# Fitting a helical minibinder to a bacterial cytochrome c

The target is a cytochrome c from Gammaproteobacteria: MKNVMSTLAVSTLLLASSSAFAGDAAAGKTKYAMCGGCHGSNGVSASPTYPSLAGKDAGFIKAELEKFRSGARDNATMKAMSAGLSDADIDNLAAYVATLKP

The starting design is a 78-residue minibinder: DEEEEEELFDDFRAQLKSIFDQYRAMQKFFLKEFRKRPGISRREFRRIMLEHQRIFIRSVRSFLRDFFRELRERRRRQ

Modelled complex:
């Protein structure tokens, strides 16, 4: 009896986890609202100080945010911006930013 | 229509809340890291905190400007 219930619970969790592995662009759009102040609401920066993000793929955005968060890429502002982002937040942001065209 | 506009305002509230939540999380993390860093002067700490506040204010202003521009455009086309 206990083993059957544990098997069903594990299977249910794996299915839910699988659907959560893909970045959620809608959730990413919500998180991106703060990023848009510097990088542009459409990913096109109006300032030479801040690079445009439109046209970057999800893998690039994910890797750069992870580097900033860990400190592997040195930038005090972006480290502070990324420090509070969870892994899911980064996946979601990457998915959303990948939809932005220059 | 009224349902589409209501959804737009729901999204607006979630996005604005996200900006504030991210700013609070950023400050909390930075204060924690400041306690670990022996090389940051009080002057340098204050300068970085002010920079983060300026970015937060810019994000809020830009977000509000873009939202109301979108709302105005939707209402004009209707």
């Amino acid at each position: 009896m206990k083993n059957v219930m544990s098997t069903l619970a594990v299977s249910t969790l794996l299915l839910a986890s699988s659907s959560a592995f893909a970045g959620d662009a809608a959730a990413g759009k919500t998180k991106y609202a703060m990023c848009g102040g510097c990088h542009g609401s459409n990913g096109v920066s109006a300032s030479p100080t801040y690079p445009s993000l439109a046209g970057k793929d999800a893998g690039f955005i994910k890797a750069e945010l992870e580097k900033f968060r860990s400190g592997a890429r040195d930038n005090a502002t972006m480290k502070a911006m990324s420090a509070g982002l969870s892994d899911a937040d980064i996946d979601n942001l990457a998915a959303y930013v990948a939809t932005l065209k220059p | 229509d009224e349902e589409e506009e209501e959804e737009l305002f729901d999204d607006f509230r979630a996005q604005l809340k996200s900006i504030f939540d991210q700013y609070r999380a950023m400050q909390k993390f930075f204060l924690k890291e400041f306690r670990k860093r022996p090389g940051i002067s009080r002057r340098e700490f204050r300068r970085i905190m002010l920079e983060h506040q300026r970015i937060f204010i810019r994000s809020v202003r830009s977000f509000l400007r873009d939202f109301f521009r979108e709302l105005r455009e939707r209402r004009r086309r209707q």

The site is largely helical. One stretch of the target runs from Lys29 to Cys38, with Met34 in the middle and Ser41 in the loop beyond. Another presents Thr77, Ala80, Met81 and Ala83. Many of these side chains are small, so a binder can come close to the target's backbone.

The binder meets this surface with two helices. Helix 1 lays Gln15, Ser18, Ile19 and Gln22 along the first stretch, and Met26 and Phe29 along the second. Helix 2 contributes Glu51, His52, Ile55, Arg58, Ser59 and Asp66.

Each trial makes one or more replacements in the incumbent, the best design so far, and is compared with it. Every structure and every change in binding described here is computed, not measured.

## Helix 2 and the patch around target Ala80

Trial 1 makes His52Lys + Ile55Phe + Arg58Lys on helix 2, and the variant ranks far worse. In the starting design, these binder residues rest against target Ala80, Cys38 and Gly37, respectively. The variant cannot be placed reliably on the target, so there are no new contacts to examine. A lysine may sit poorly beside a nonpolar alanine, or a phenyl ring may need more room than isoleucine, but the replacements cannot be judged separately. The starting design remains the incumbent.

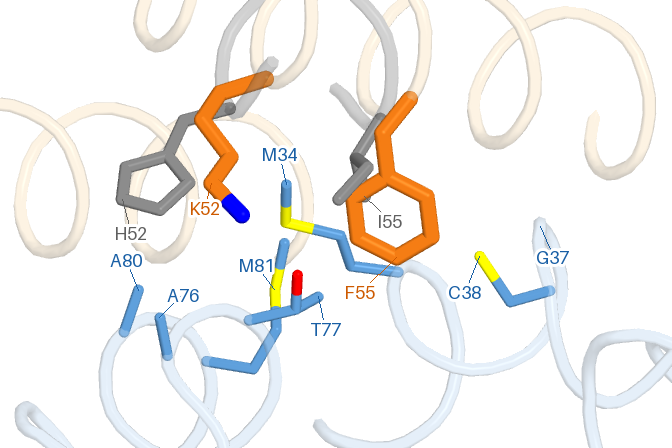
Ile55Phe and His52Lys near target Cys38, Thr77, Ala80 and Met81, with old side chains in gray, new ones in orange and target residues in blue. Each close-up shows one of several predicted models, with close polar atoms joined by dashes; only those that persist from model to model count as bonds in the text.

Trial 2, Phe29Tyr, is predicted to improve binding. This helix 1 residue lies against target Ala83 both before and after the replacement, while binder His52 loses touch with target Ala80. Tyrosine keeps the aromatic ring and adds a hydroxyl, which may suit a partly exposed edge of the interface. No new hydrogen bond appears, however, and the contacts do not explain the gain. Tyr29 is carried forward.

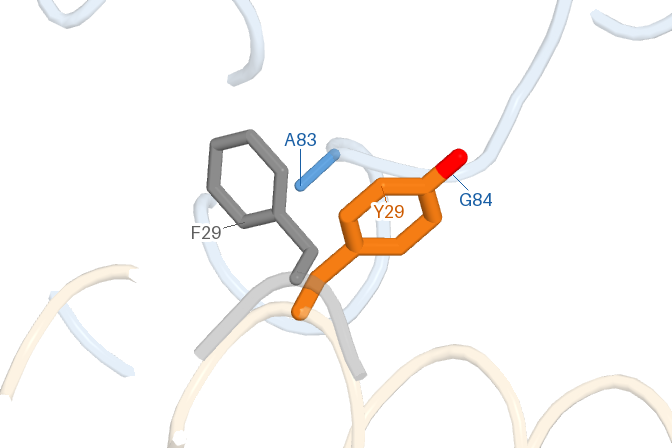
Phe29Tyr beside target Ala83 and Gly84.

## Helix 2 against target Met34 and Cys38

With Ser59Ala in trial 3, the modelled interaction gets weaker. Binder Ser59 both touches target Met34 and forms a hydrogen bond to its backbone. Alanine stays in contact but has no hydroxyl with which to make the bond, and binder Met26 also loses its contact with target Ala80. The likely lesson is that a small side chain is not enough here, and that serine's polar tip matters too. Ser59 stays.

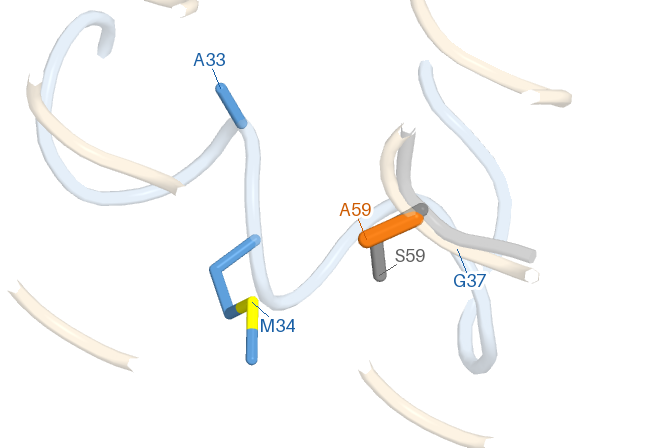
Ser59Ala with target Ala33, Met34 and Gly37.

Trial 4 tests Ile55Val, which underperforms in silico. Binder Ile55 sits against target Cys38; valine keeps that contact and also meets target Met81. The contacts therefore do not account for the decline. Valine is one carbon smaller and may fill the space less snugly, since touching more residues need not mean fitting them better. The incumbent keeps Ile55.

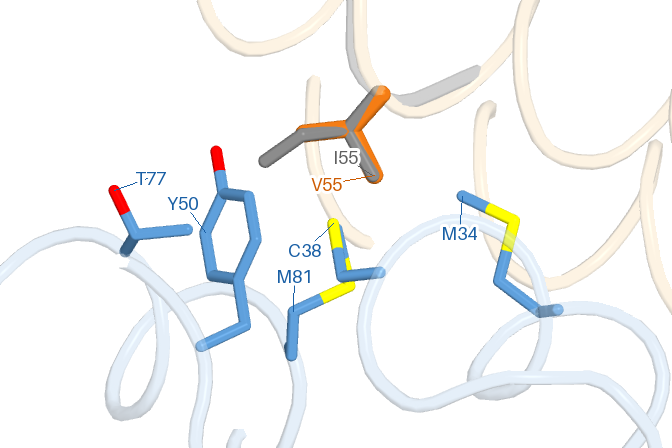
Ile55Val among target Met34, Cys38, Tyr50, Thr77 and Met81.

## Helix 1 along target Thr30 to Met34

In trial 5, Ser18Lys is predicted to be severely damaging. Binder Ser18 nestles against target Thr30 and hydrogen-bonds to its backbone. With lysine, no dependable arrangement of the complex emerges. A serine can only make such a bond at close range, so a long, charged side chain probably has too little room. The replacement is discarded.

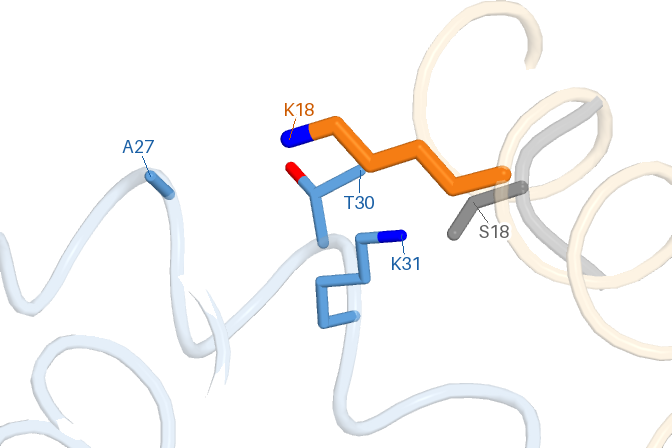
Ser18Lys, overlaid on the earlier design's pose, near target Ala27, Thr30 and Lys31.

Trial 6 introduces Gln15Tyr, and the design ranks far worse. In the incumbent, Gln15 lies one helical turn from Ser18 and rests across target Thr30 and Ala33. The tyrosine variant's position on the target is uncertain. A plausible reading is that a broad, rigid ring cannot follow this surface as a slender, flexible glutamine does. Gln15 is retained.

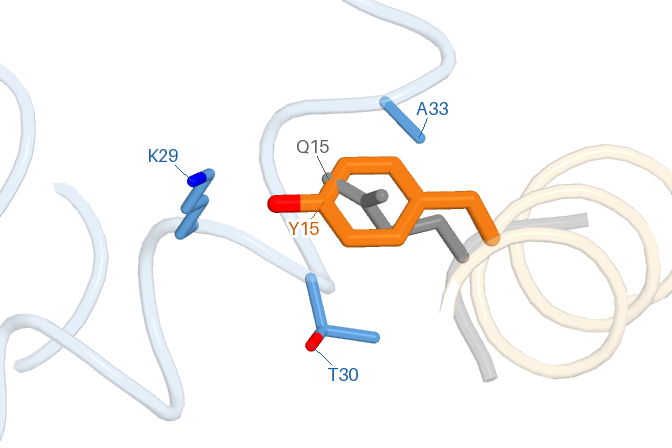
Gln15Tyr facing target Lys29, Thr30 and Ala33.

Gln22Met, in trial 7, outperforms the incumbent in silico. Binder Gln22 hydrogen-bonds to the backbone of target Lys31 and touches target Met34. Methionine gives up that bond but lies against target Lys31, Met34 and Met81, bridging the two stretches of the site. Two methionines and the hydrocarbon stem of a lysine offer largely nonpolar surroundings, which probably suit a flexible hydrophobic chain better than an amide. The new incumbent carries Met22 as well as Tyr29.

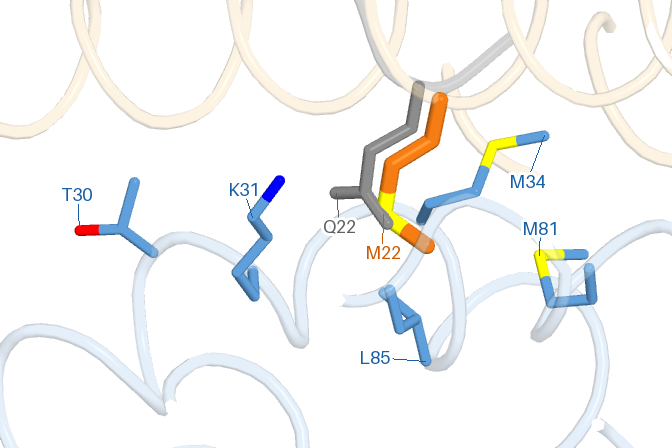
Gln22Met with target Lys31, Met34, Met81 and Leu85.

Trial 8 makes Ala25Lys, and the modelled interaction gets much weaker. Binder Ala25, a turn further along helix 1, has no consistent contact with the target. Lysine brings a positive charge close to target Lys31, and binder Gln15 loses its contact with target Thr30. Repulsion between the lysines is the likely cause, so even a position with no partner can be constrained by nearby charge. Ala25 stays.

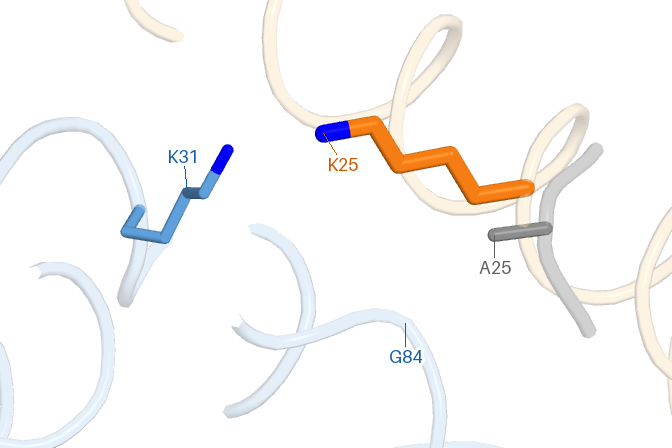
Ala25Lys near target Lys31 and Gly84.

## Around target Thr30, Met81 and Thr77

Trial 9 combines Gln15Lys + Glu51Asp + Ile55Val and is predicted to impair binding greatly. In the incumbent, Gln15 meets target Thr30 and Ala33, Glu51 hydrogen-bonds to target Thr77, and Ile55 touches target Cys38. The variant yields no trustworthy model of the complex. Valine has already ranked worse in an earlier background, and the shorter aspartate might not reach the threonine, but this trial cannot divide the blame. None of the replacements is kept.

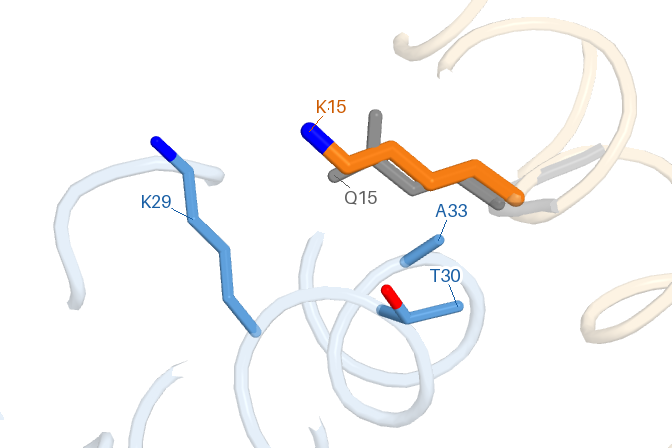
Gln15Lys, from the combined variant, with target Lys29, Thr30 and Ala33.

Trial 10 takes Gln15Lys alone, and it too ranks far worse. Where binder Gln15 lay across target Thr30 and Ala33, the lysine's contacts cannot be read because the binder has no well-defined placement. This replacement is thus sufficient for a large predicted loss, although that does not clear its partners in trial 9. Nearby target Lys29 may repel the new charge. Neutral tyrosine also does badly here, however, so glutamine's shape or amide group probably matters as well. The incumbent is unchanged.

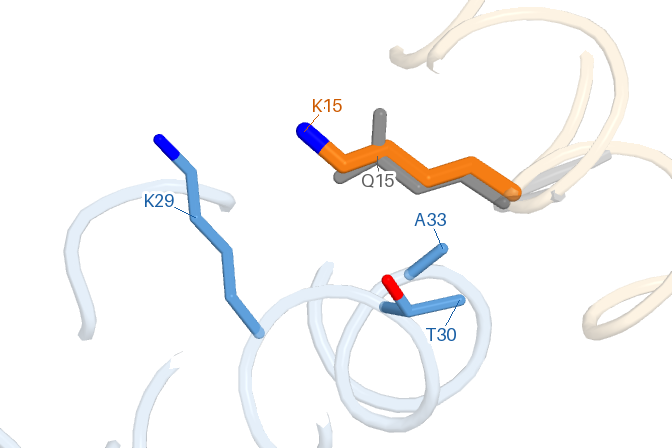
Gln15Lys as a single replacement, beside target Lys29, Thr30 and Ala33.

In trial 11, Ala14Gln underperforms by a wide margin in silico. Binder Ala14, on helix 1, only grazes target Thr30, yet with glutamine the model no longer settles on a convincing complex. Alanine's value may lie in its smallness, which would let the helix approach closely enough for its neighbours to make their contacts. Ala14 is kept.

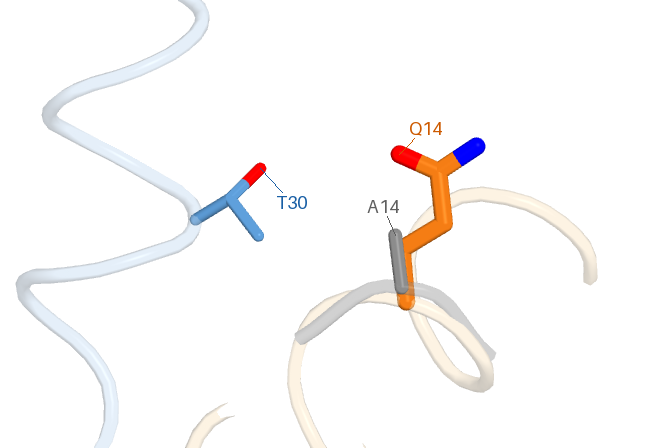
Ala14Gln next to target Thr30.

Trial 12 tries Met22Ile, which is predicted to be strongly damaging. Like binder Met22, isoleucine touches target Lys31 and Met34, but it no longer reaches target Met81. Both side chains are hydrophobic and similar in volume, but isoleucine branches near the backbone and extends less far. Of glutamine, methionine and isoleucine, only the best-ranked one contacts target Met81, which suggests that reach matters alongside nonpolar character. Met22 remains.

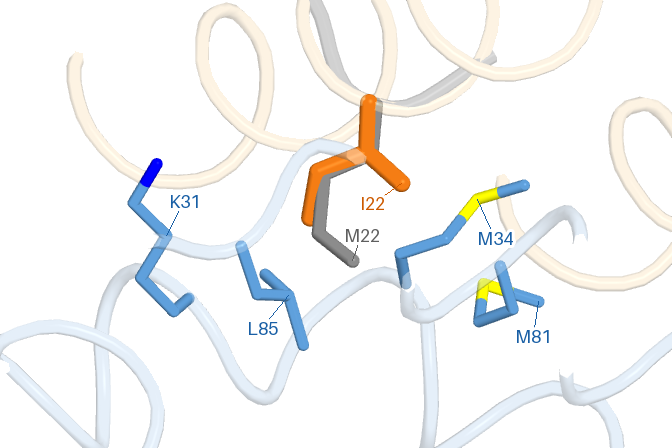
Met22Ile among target Lys31, Met34, Met81 and Leu85.

With Glu51Ile in trial 13, the modelled interaction becomes far weaker. Binder Glu51, on helix 2, forms a hydrogen bond with target Thr77, which an isoleucine side chain cannot do. Losing that bond is a reasonable explanation, although the variant's placement is too uncertain to confirm it. The incumbent keeps Glu51.

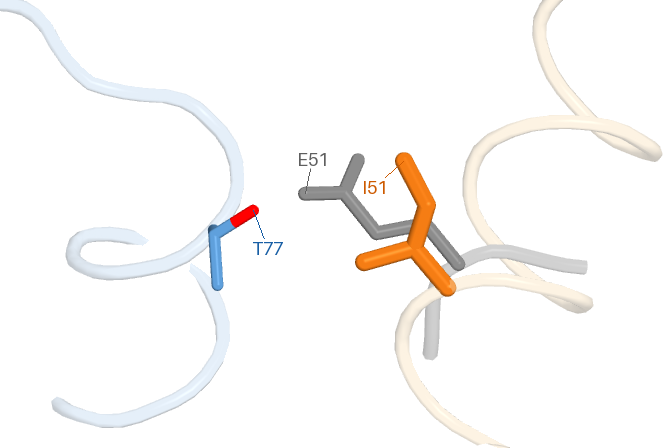
Glu51Ile opposite target Thr77.

## The surface from target Met34 to Cys38

Trial 14 makes Phe30Val + Phe56Met + Arg58Met, and the variant ranks far better. Binder position 30, on helix 1, has no lasting target contact with either side chain. On helix 2, position 56 merely brushes target Met34 before and after. The visible gain is at binder position 58, where arginine rests on target Gly37 and methionine covers both Gly37 and Cys38. Elsewhere, binder Tyr23 loses a contact with target Met34.

An uncharged, flexible chain may suit this glycine and cysteine surface better than arginine does. Replacing the phenylalanines could also alter how the binder's helices sit together, so the credit belongs to the combination. All three replacements enter the incumbent.

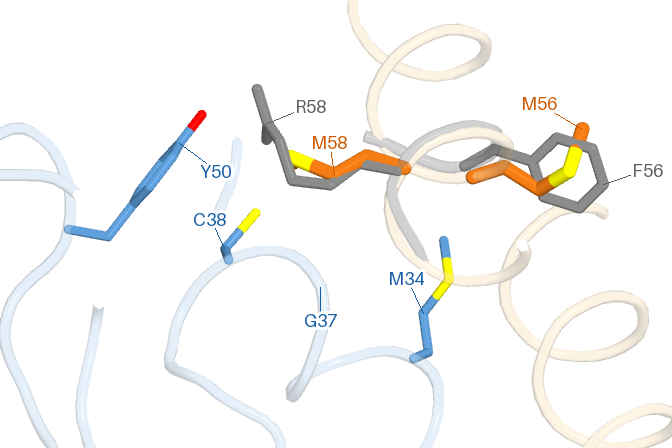
Arg58Met and Phe56Met with target Met34, Gly37, Cys38 and Tyr50.

## The rim near target Lys29

Trial 15, Asp11Glu, ranks about the same as the incumbent. Binder Asp11, early in helix 1, makes no regular contact with the target. The longer glutamate forms a salt bridge with target Lys29, and binder Arg54 gains a hydrogen bond to target Tyr50. These additions bring no evident benefit, perhaps because exposed polar groups already interact well with water and lose freedom when they pair. Asp11 stays.

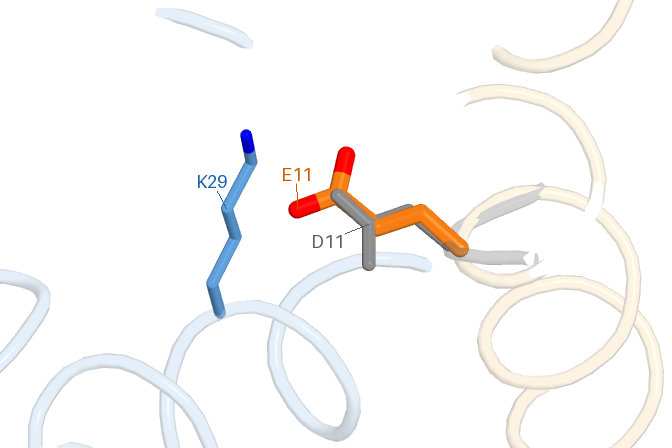
Asp11Glu beside target Lys29.

In trial 16, Asp11Glu + Lys32Arg + Phe63Val is predicted to be tolerated, leaving the ranking essentially level. None of the original binder residues holds a steady contact with the target. This time binder Glu11 hydrogen-bonds to target Thr30, Arg32 on helix 1 remains without a partner, and Val63 on helix 2 touches target Ala33. The effects may each be small, or they may cancel. The incumbent stands.

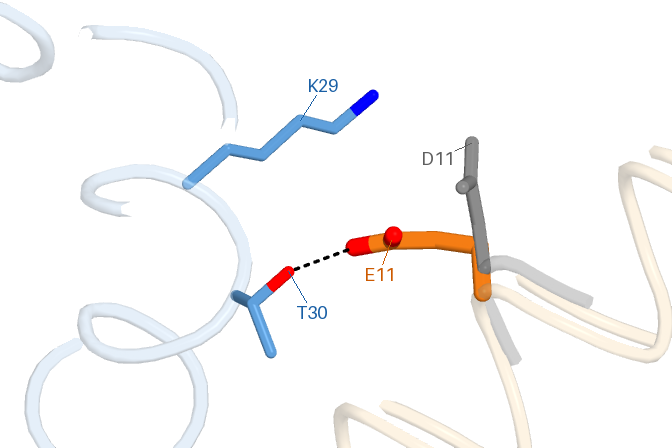
Asp11Glu, from the combined variant, with target Lys29 and Thr30.

## The interface as a whole

The best design is the one from trial 14, with this sequence: DEEEEEELFDDFRAQLKSIFDMYRAMQKYVLKEFRKRPGISRREFRRIMLEHQRIMIMSVRSFLRDFFRELRERRRRQ

It carries Gln22Met + Phe29Tyr + Phe30Val + Phe56Met + Arg58Met, ranks far better than the starting design, and has a confidently predicted interface.

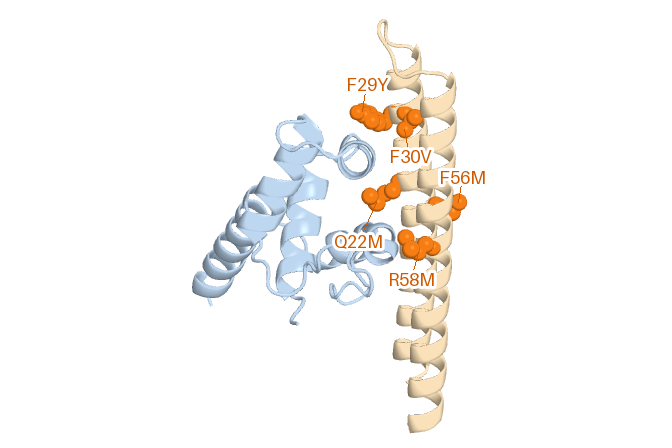
The whole final complex, with the target in pale blue, the binder in pale orange and the side chains that differ from the start as orange spheres.

For this target, the predictions favor a nonpolar centre with side chains of the proper reach. Binder position 22 does best with long, unbranched methionine, which spans target Lys31, Met34 and Met81. Beside it, binder Ile19 covers target Ala33 and Met34, and binder Met26 covers target Ala80 and Met81, although no trial varies either. Tyrosine is preferred to phenylalanine at binder position 29, where it lies against target Lys79, Ala80 and Ala83 in the final model. Over target Cys38, binder Ile55 is preferred to valine, and binder Met58 is favored in company with Val30 and Met56.

Around that centre, the predictions favor keeping closely fitted polar residues. Binder Ser18 and Ser59 hydrogen-bond to the target backbone at Thr30 and Met34, binder Glu51 bonds to target Thr77, and binder Gln15 lies across target Thr30 and Ala33. Binder Asp66 also bonds to target Ser41, though its importance is untested.

The changes to avoid are larger side chains at binder positions 14, 15 and 18, lysines near target Lys29 or Lys31, shorter side chains at binder positions 22 and 55, and removal of the hydrogen-bonding groups at binder positions 51 and 59. Extra polar contacts at the rim are predicted to be tolerated, but they bring no clear advantage.